Reading a nanobody interface on a YCII-related protein

The target is a bacterial protein containing a YCII-related domain. Its binding site runs from a group of helices across strands and neighbouring loops, and the binder is a nanobody of 122 residues.

Target sequence: MKYGFLLLLAVFFFNSGFAQTKKEKTFKDGDYVMKQYYFVMLTKGARRHEITDTAIINKIQAGHLANIDRLAKEGKILVAGPFGDNGDWRGIFIFDCETQEEVEKLLQSDPAIAAGRLAYEIHPWWTAKNAVFK

Starting nanobody: QVQLQESGGGLVQAGGSLRLSCAKSGRSFVTFVMGWFRQAPGKEREFVAAIKVPDDSTNYADSVKGRFTILRDKGMNTAYLQMNSLEPEDTAVYYCAAATNFGYGESDMAFWGQGTQVTVSS

Structure prediction before any mutation:
């Protein structure tokens, strides 16, 4: 009974630690601070070939770019860019979000995803905090 | 609020020439391909020409090879279609399009212009 109570408190403590509203997941690796971001692979959506009306495509694509710009200004998307080849893989995003559920919600606000012109995969992705390309 | 705007369409006699322009305006986006498509009345939209950056490689429909030339400005903000030796069969609405990947198929295009009419009279 007494030790069972301590085990329940320990479980609650660990659950509270994982359920906390922490802004970011980090750890030190030598002189580096490593941080988890979210990598998003954008792929061709299932309805891409069905959407052929140019006015509709233009509206979807304008909304797609506007959503990227908004999310970048909010600090949610850090990197966005297309692939330079021509295949099913269309581009990537790097998100700075606390949870995968937040990334999923933000992606659903993209009209190209909502229309099925693009699809996506979400992967937790670790690199040096504030890494830059030189 | 990205826009592609065609200009330079109109009426021309067979054997004549026209130069179409497509200006990209509004929010900047990466463009690897600019291209031209056309649609004659009662026909499906068909590929005409495309130009790719950075090497300026080009592709043409067989029906326009040797008569049409696609060009661009250095910034990929404007594409041109020089159309020489025009024939009545070239009569169509001509559409500019831009792709964010290296594809030049109809489904590869990210943005489209509104179209400009070209009419070739005999």
């Amino acid at each position: 009974m007494k030790y069972g109570f301590l085990l329940l408190l320990a479980v609650f403590f660990f659950n509270s630690g994982f359920a906390q509203t922490k802004k970011e997941k980090t750890f030190k690796d030598g002189d580096y601070v490593m941080k988890q971001y979210y990598f998003v692979m954008l792929t061709k959506g299932a309805r891409r070939h069905e959407i052929t009306d140019t006015a509709i495509i233009n509206k979807i694509q304008a909304g797609h770019l506007a959503n990227i710009d908004r999310l970048a200004k909010e600090g949610k998307i850090l990197v966005a860019g297309p692939f330079g080849d021509n295949g099913d893989w269309r581009g990537i995003f790097i998100f700075d979000c606390e949870t995968q559920e937040e990334v999923e919600k933000l992606l659903q606000s993209d009209p190209a995803i909502a229309a099925g012109r693009l699809a996506y995969e979400i992967h937790p992705w670790w690199t040096a905090k504030n890494a830059v390309f030189k | 609020q990205v826009q592609l705007q065609e200009s330079g369409g109109g009426l021309v006699q067979a054997g004549g020439s026209l130069r179409l322009s497509c200006a990209k305006s509004g929010r900047s986006f990466v463009t690897f391909v600019m291209g031209w498509f056309r649609q004659a009345p009662g026909k499906e939209r068909e590929f005409v020409a495309a130009i790719k950056v950075p090497d300026d490689s080009t592709n043409y429909a067989d029906s326009v090879k040797g008569r049409f030339t696609i060009l661009r400005d250095k910034g990929m903000n404007t594409a041109y279609l020089q159309m020489n030796s025009l024939e009545p069969e070239d009569t169509a609405v001509y559409y500019c399009a831009a792709a964010t990947n290296f594809g030049y198929g109809e489904s590869d295009m990210a943005f489209w212009g509104q179209g400009t009419q070209v009419t070739v009279s005999s």

The site includes the target's helical R48, Q61, L65 and D69, strand residues K44, P82 and R90, and loop residues F83 to N86, W89 and R117. Numbering is sequential along each chain, with no antibody scheme. All structures and binding outcomes here are computed, and none is measured. Each candidate is compared with the working design, initially the starting nanobody. Replacements always refer to the binder.

1. Q: What does V30W/F32Y/T100E/D108H do across CDR1 and CDR3? A: It ranks worse, with no reliable pose. Originally V30 rests on target P82, F32 and T100 graze P82 and F83, and D108 lies near target K44, R48 and R90. Added bulk or the loss of that acid may hurt, but the effects cannot be separated.

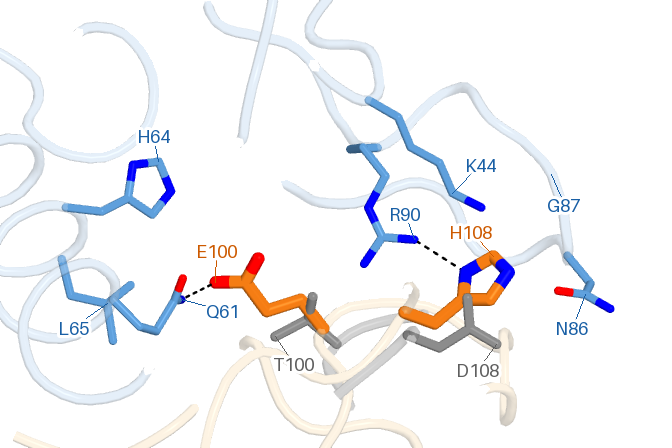
D108H and T100E near target K44, Q61 and R90, with old side chains gray, new ones orange and target residues blue. Dashes in these pictures mark polar contacts in a single prediction; a bond that most other predictions lack is treated as absent in the text.

2. Q: How does S28G/F29G/S107A/A110T fare? A: It comes out behind in the prediction, and its placement is uncertain. The glycines may loosen CDR1, and they remove the F29 ring that meets target L65. In CDR3, S107 bonds to target R48 through its backbone, which alanine could also offer, while A110 sits against target Q61.

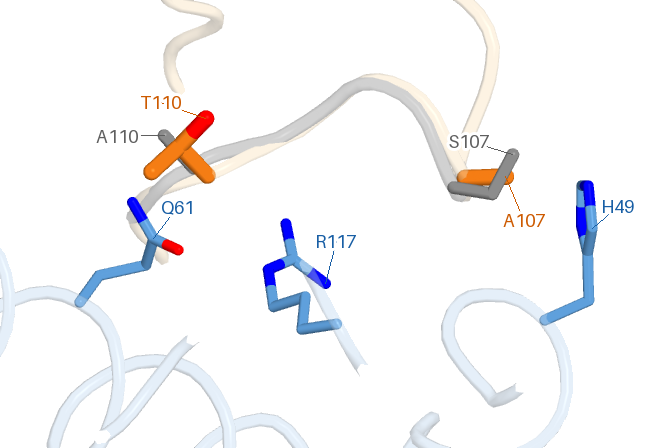
A110T and S107A, laid onto the earlier pose, with target H49, Q61 and R117.

3. Q: And A110T alone? A: This candidate also ranks worse and lacks a dependable pose. Threonine branches close to the backbone and may fit poorly where alanine meets target Q61, though no new contacts can be read to confirm that.

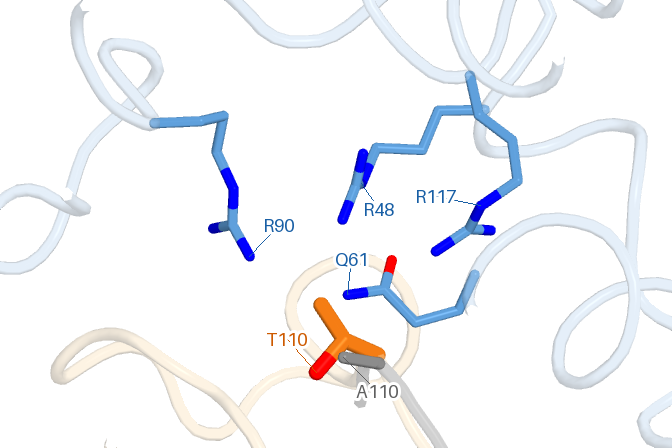
A110T with target R48, Q61, R90 and R117.

4. Q: What follows from F102S in CDR3? A: It comes out ahead in the prediction and becomes the working design. Phenylalanine only leans on target G84, whereas serine hydrogen-bonds to that residue's backbone and touches D85. A small hydroxyl probably suits this loop's exposed backbone better than a ring does.

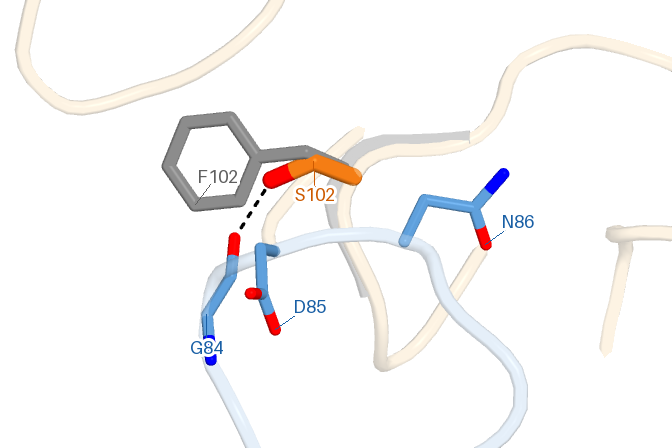
F102S with target G84, D85 and N86.

5. Q: Where does V53A/P54A/N101Q/A110D land? A: It ranks better, and all four replacements carry forward. N101 hydrogen-bonds to target R90 and the backbone of F83 and R90. The longer Q101 still engages F83 and R90, and reaches the backbone of D85 and W89. D110 keeps alanine's contact with target Q61 and adds salt bridges to R48, R90 and R117. The CDR2 positions, 53 and 54, make no lasting contact before or after. Reach and charge pairing are plausible causes, but neither is isolated.

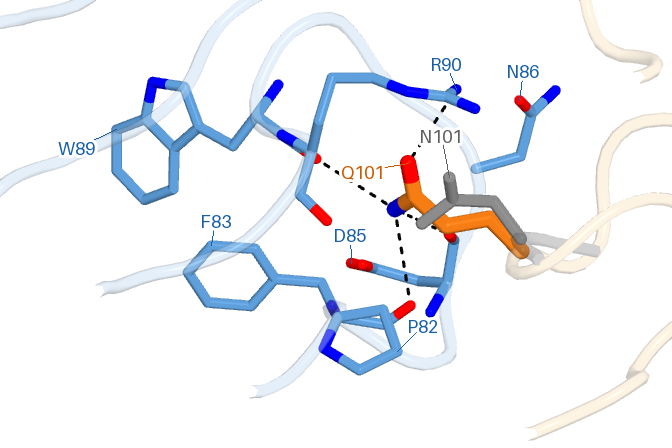
N101Q with target F83, D85, W89 and R90.

6. Q: What about R27P/F29L/F32L/G103A? A: The candidate falls far behind in the prediction. Proline gives up R27's salt bridge to target D69. F29 spans target L65, I68, A80 and P82, but leucine retains only L65. L32 still meets target G84 and A103 now touches N86, while S102 loses its bonds to their backbone. Any of these losses may contribute.

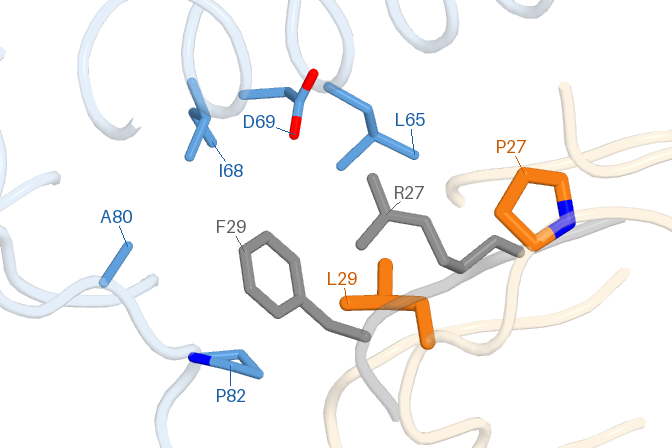
F29L and R27P with target L65, I68, D69, A80 and P82.

7. Q: How does V30I/Q101N/D108E/D110A compare? A: It ranks worse. I30 gains contact with target P82, and E108 adds a salt bridge to R90 alongside the existing one to K44. However, N101 no longer bonds to the backbone of target D85 and W89, and A110 cannot pair with the arginines. The two reversions plausibly outweigh the gains.

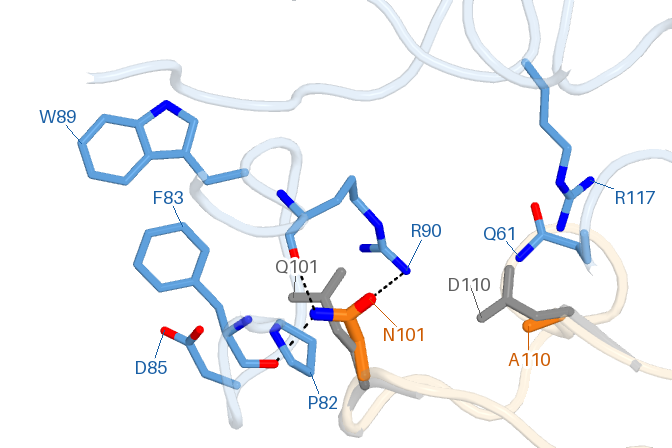
Q101N and D110A with target Q61, D85, W89, R90 and R117.

8. Q: What happens with D108M? A: It ranks far worse. Aspartate at this CDR3 position forms a salt bridge with target K44, while neutral methionine merely brushes the area. S102 also loses its bond to the backbone of target N86. The basic surroundings appear to favor a negative charge.

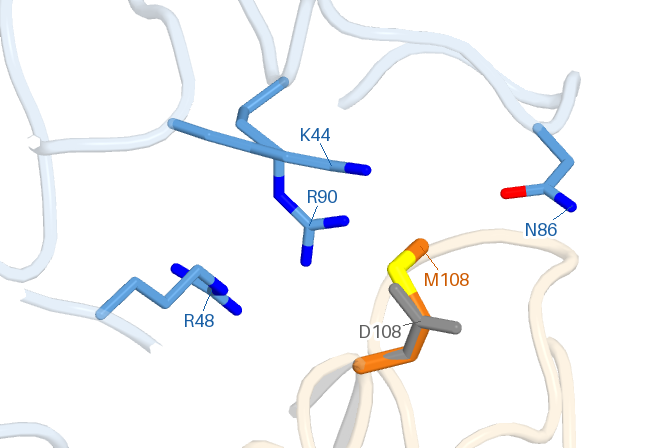
D108M with target K44, R48, N86 and R90.

9. Q: What is the effect of F29I/T100S/S102N/D110L? A: This one comes out well behind in the prediction. I29 only skims target L65, S100 settles against P82, and N102 keeps the backbone bond to G84 but loses D85 and N86. L110 still touches target Q61 but forfeits the salt bridges. Placing a hydrocarbon among arginines is a likely cost, though it is not tested alone.

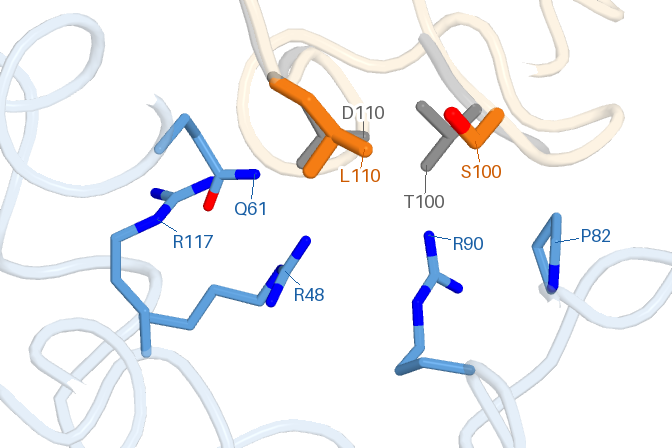
D110L and T100S with target R48, Q61, P82, R90 and R117.

10. Q: How about D108Y? A: Tyrosine ranks much worse. It lies against target N86 but cannot keep the salt bridge to K44, and Q101 and S102 lose bonds to the backbone of target F83 and N86. As with methionine, extra bulk seems a poor exchange for the acid.

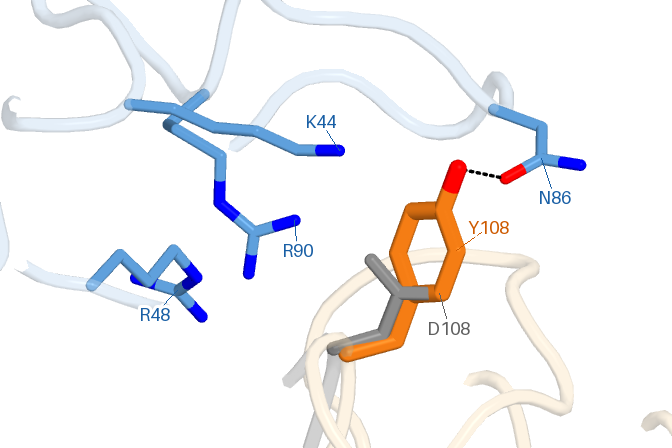
D108Y with target K44, R48, N86 and R90.

11. Q: What does F29G/A54P/Q101N/D110A bring? A: It drops far behind in the prediction, without a trustworthy pose. It removes F29's hydrophobic contacts, Q101's extra reach and D110's charge, and restores a CDR2 proline away from the interface. The shared reversions at 101 and 110 fit with candidate 7, but blame cannot be divided.

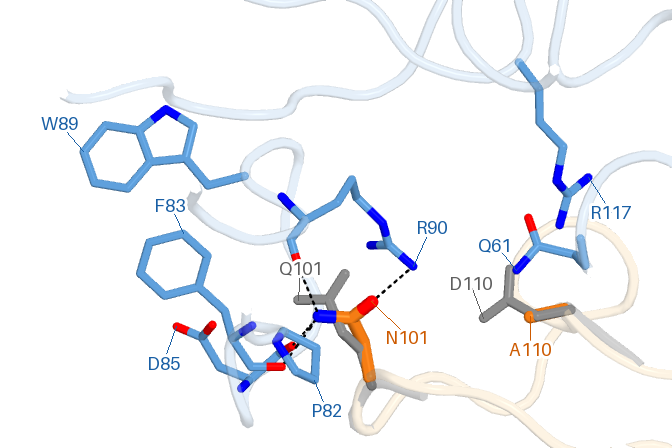
Q101N and D110A with target F83, D85, W89, R90 and R117.

12. Q: What comes of lengthening the acid with D110E? A: It ranks far worse. Glutamate keeps the salt bridges to target R48, R90 and R117 and the contact with Q61. Elsewhere, F29 loses target A80, while T100 and S102 gain contacts. These shifts do not explain so large a drop; the extra length may strain the fit.

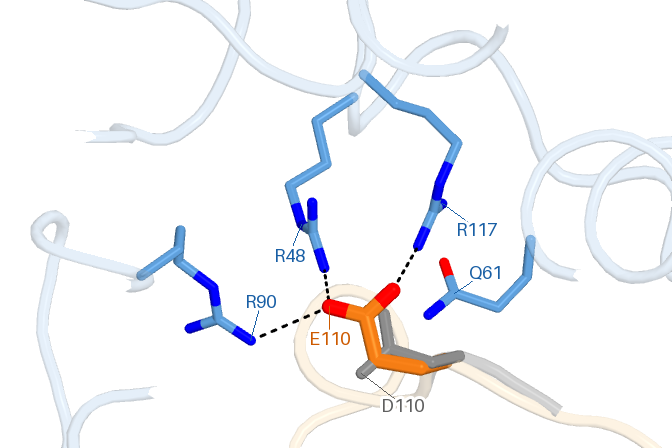
D110E with target R48, Q61, R90 and R117.

13. Q: Where does R27Y/G103S/D108N/F111Y stand? A: It is far behind in the prediction. S103, N108 and Y111 form new hydrogen bonds with target N86, R90 and Q61, respectively. Yet the salt bridges from R27 to target D69 and from D108 to target K44 disappear, as do contacts with target L65 and F83. The neutral bonds apparently do not compensate.

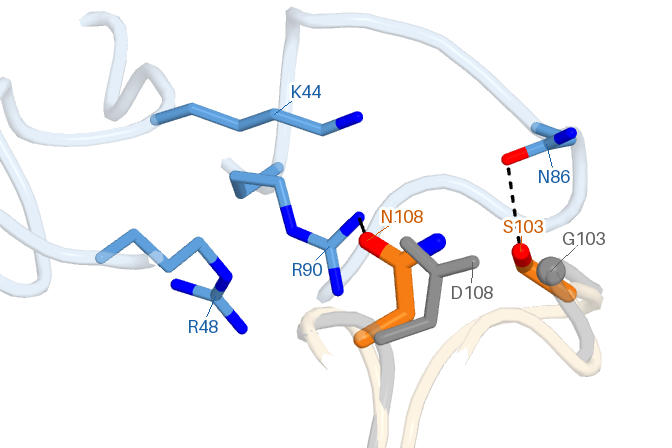
D108N and G103S with target K44, R48, N86 and R90.

14. Q: How does F29S/V30L/T100Q/G105E perform? A: It ranks better and takes over as the working design. S29 gives up phenylalanine's hydrophobic contacts, but L30 reaches target P82, which V30 no longer holds. Q100 hydrogen-bonds to target Q61, where threonine only grazed P82 and F83. Position 105 stays clear of the target. F29 is thus dispensable in this combination, perhaps because L30 and Q100 make up for it.

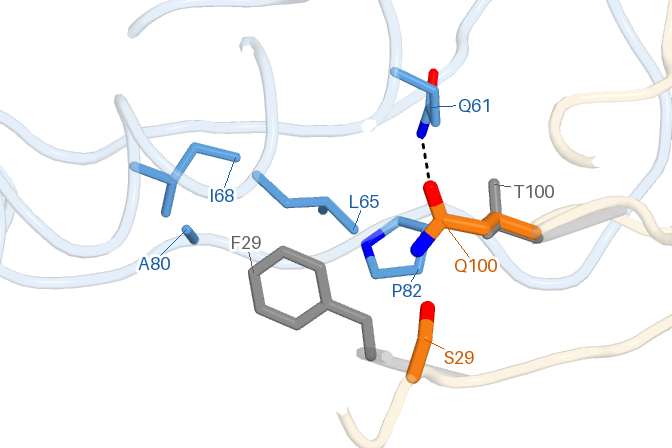
F29S and T100Q with target Q61, L65, I68, A80 and P82.

15. Q: What does L30H do in CDR1? A: Histidine ranks much worse. It loses leucine's contact with target P82, and although S102 regains its bond to the backbone of target N86, it lets go of D85. Proline's nonpolar ring probably suits an aliphatic partner better than a polar one.

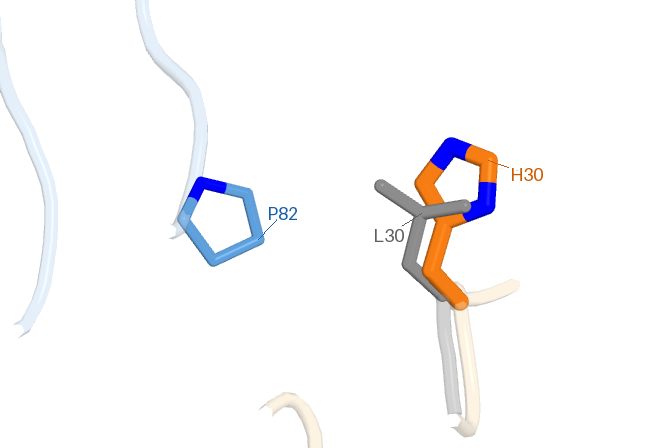
L30H with target P82.

16. Q: And L30K? A: Lysine comes out far behind in the prediction. Contact with target P82 vanishes, and S102's restored bond to target N86 does not offset it. A charged side chain likely prefers water to this nonpolar spot.

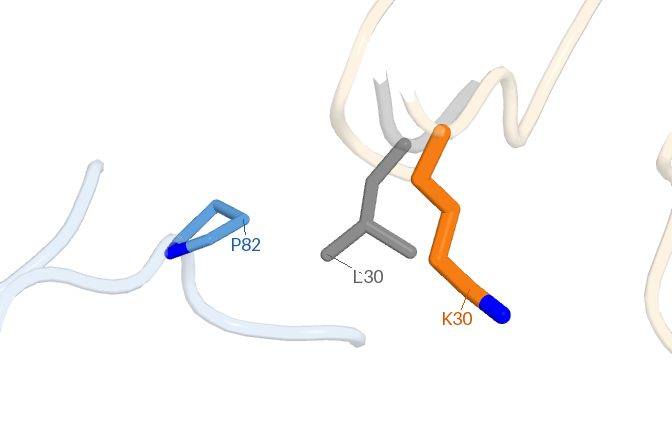
L30K with target P82.

The best design overall is candidate 14, carrying F29S/V30L/V53A/P54A/T100Q/N101Q/F102S/G105E/A110D. It ranks far better than the starting nanobody, and its modelled interface is confident.

Final sequence: QVQLQESGGGLVQAGGSLRLSCAKSGRSSLTFVMGWFRQAPGKEREFVAAIKAADDSTNYADSVKGRFTILRDKGMNTAYLQMNSLEPEDTAVYYCAAAQQSGYEESDMDFWGQGTQVTVSS

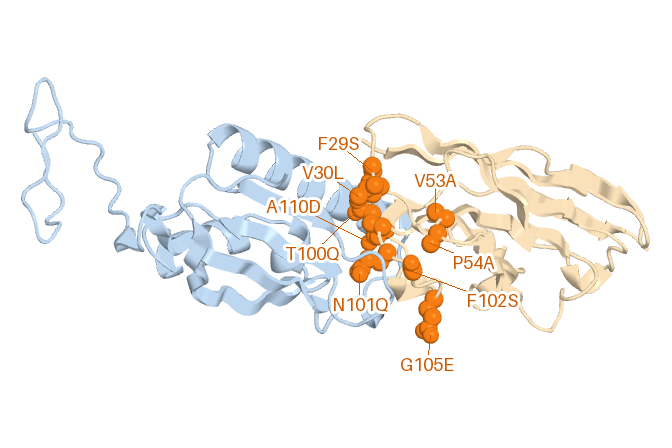
The final complex, with the target pale blue, the binder pale orange and side chains that differ from the start as orange spheres.

What does this target want from a binder? The predictions favor acids in CDR3: D108 facing target K44 and R90, and specifically aspartate at 110 facing R48 and R117. They favor a small hydroxyl at 102 by the backbone of target G84, and leucine at 30 against P82. Glutamines at 100 and 101, bonding to target Q61 and the backbone around F83 to W89, belong to the favored combinations, though neither is tested alone.

The binder's retained contacts complete the interface: R27 pairs with target D69, F111 covers Q61 and L65, and framework W112 lies on T54 and I57. The predictions argue against bulky neutral residues at 108, threonine or glutamate at 110, and histidine or lysine at 30.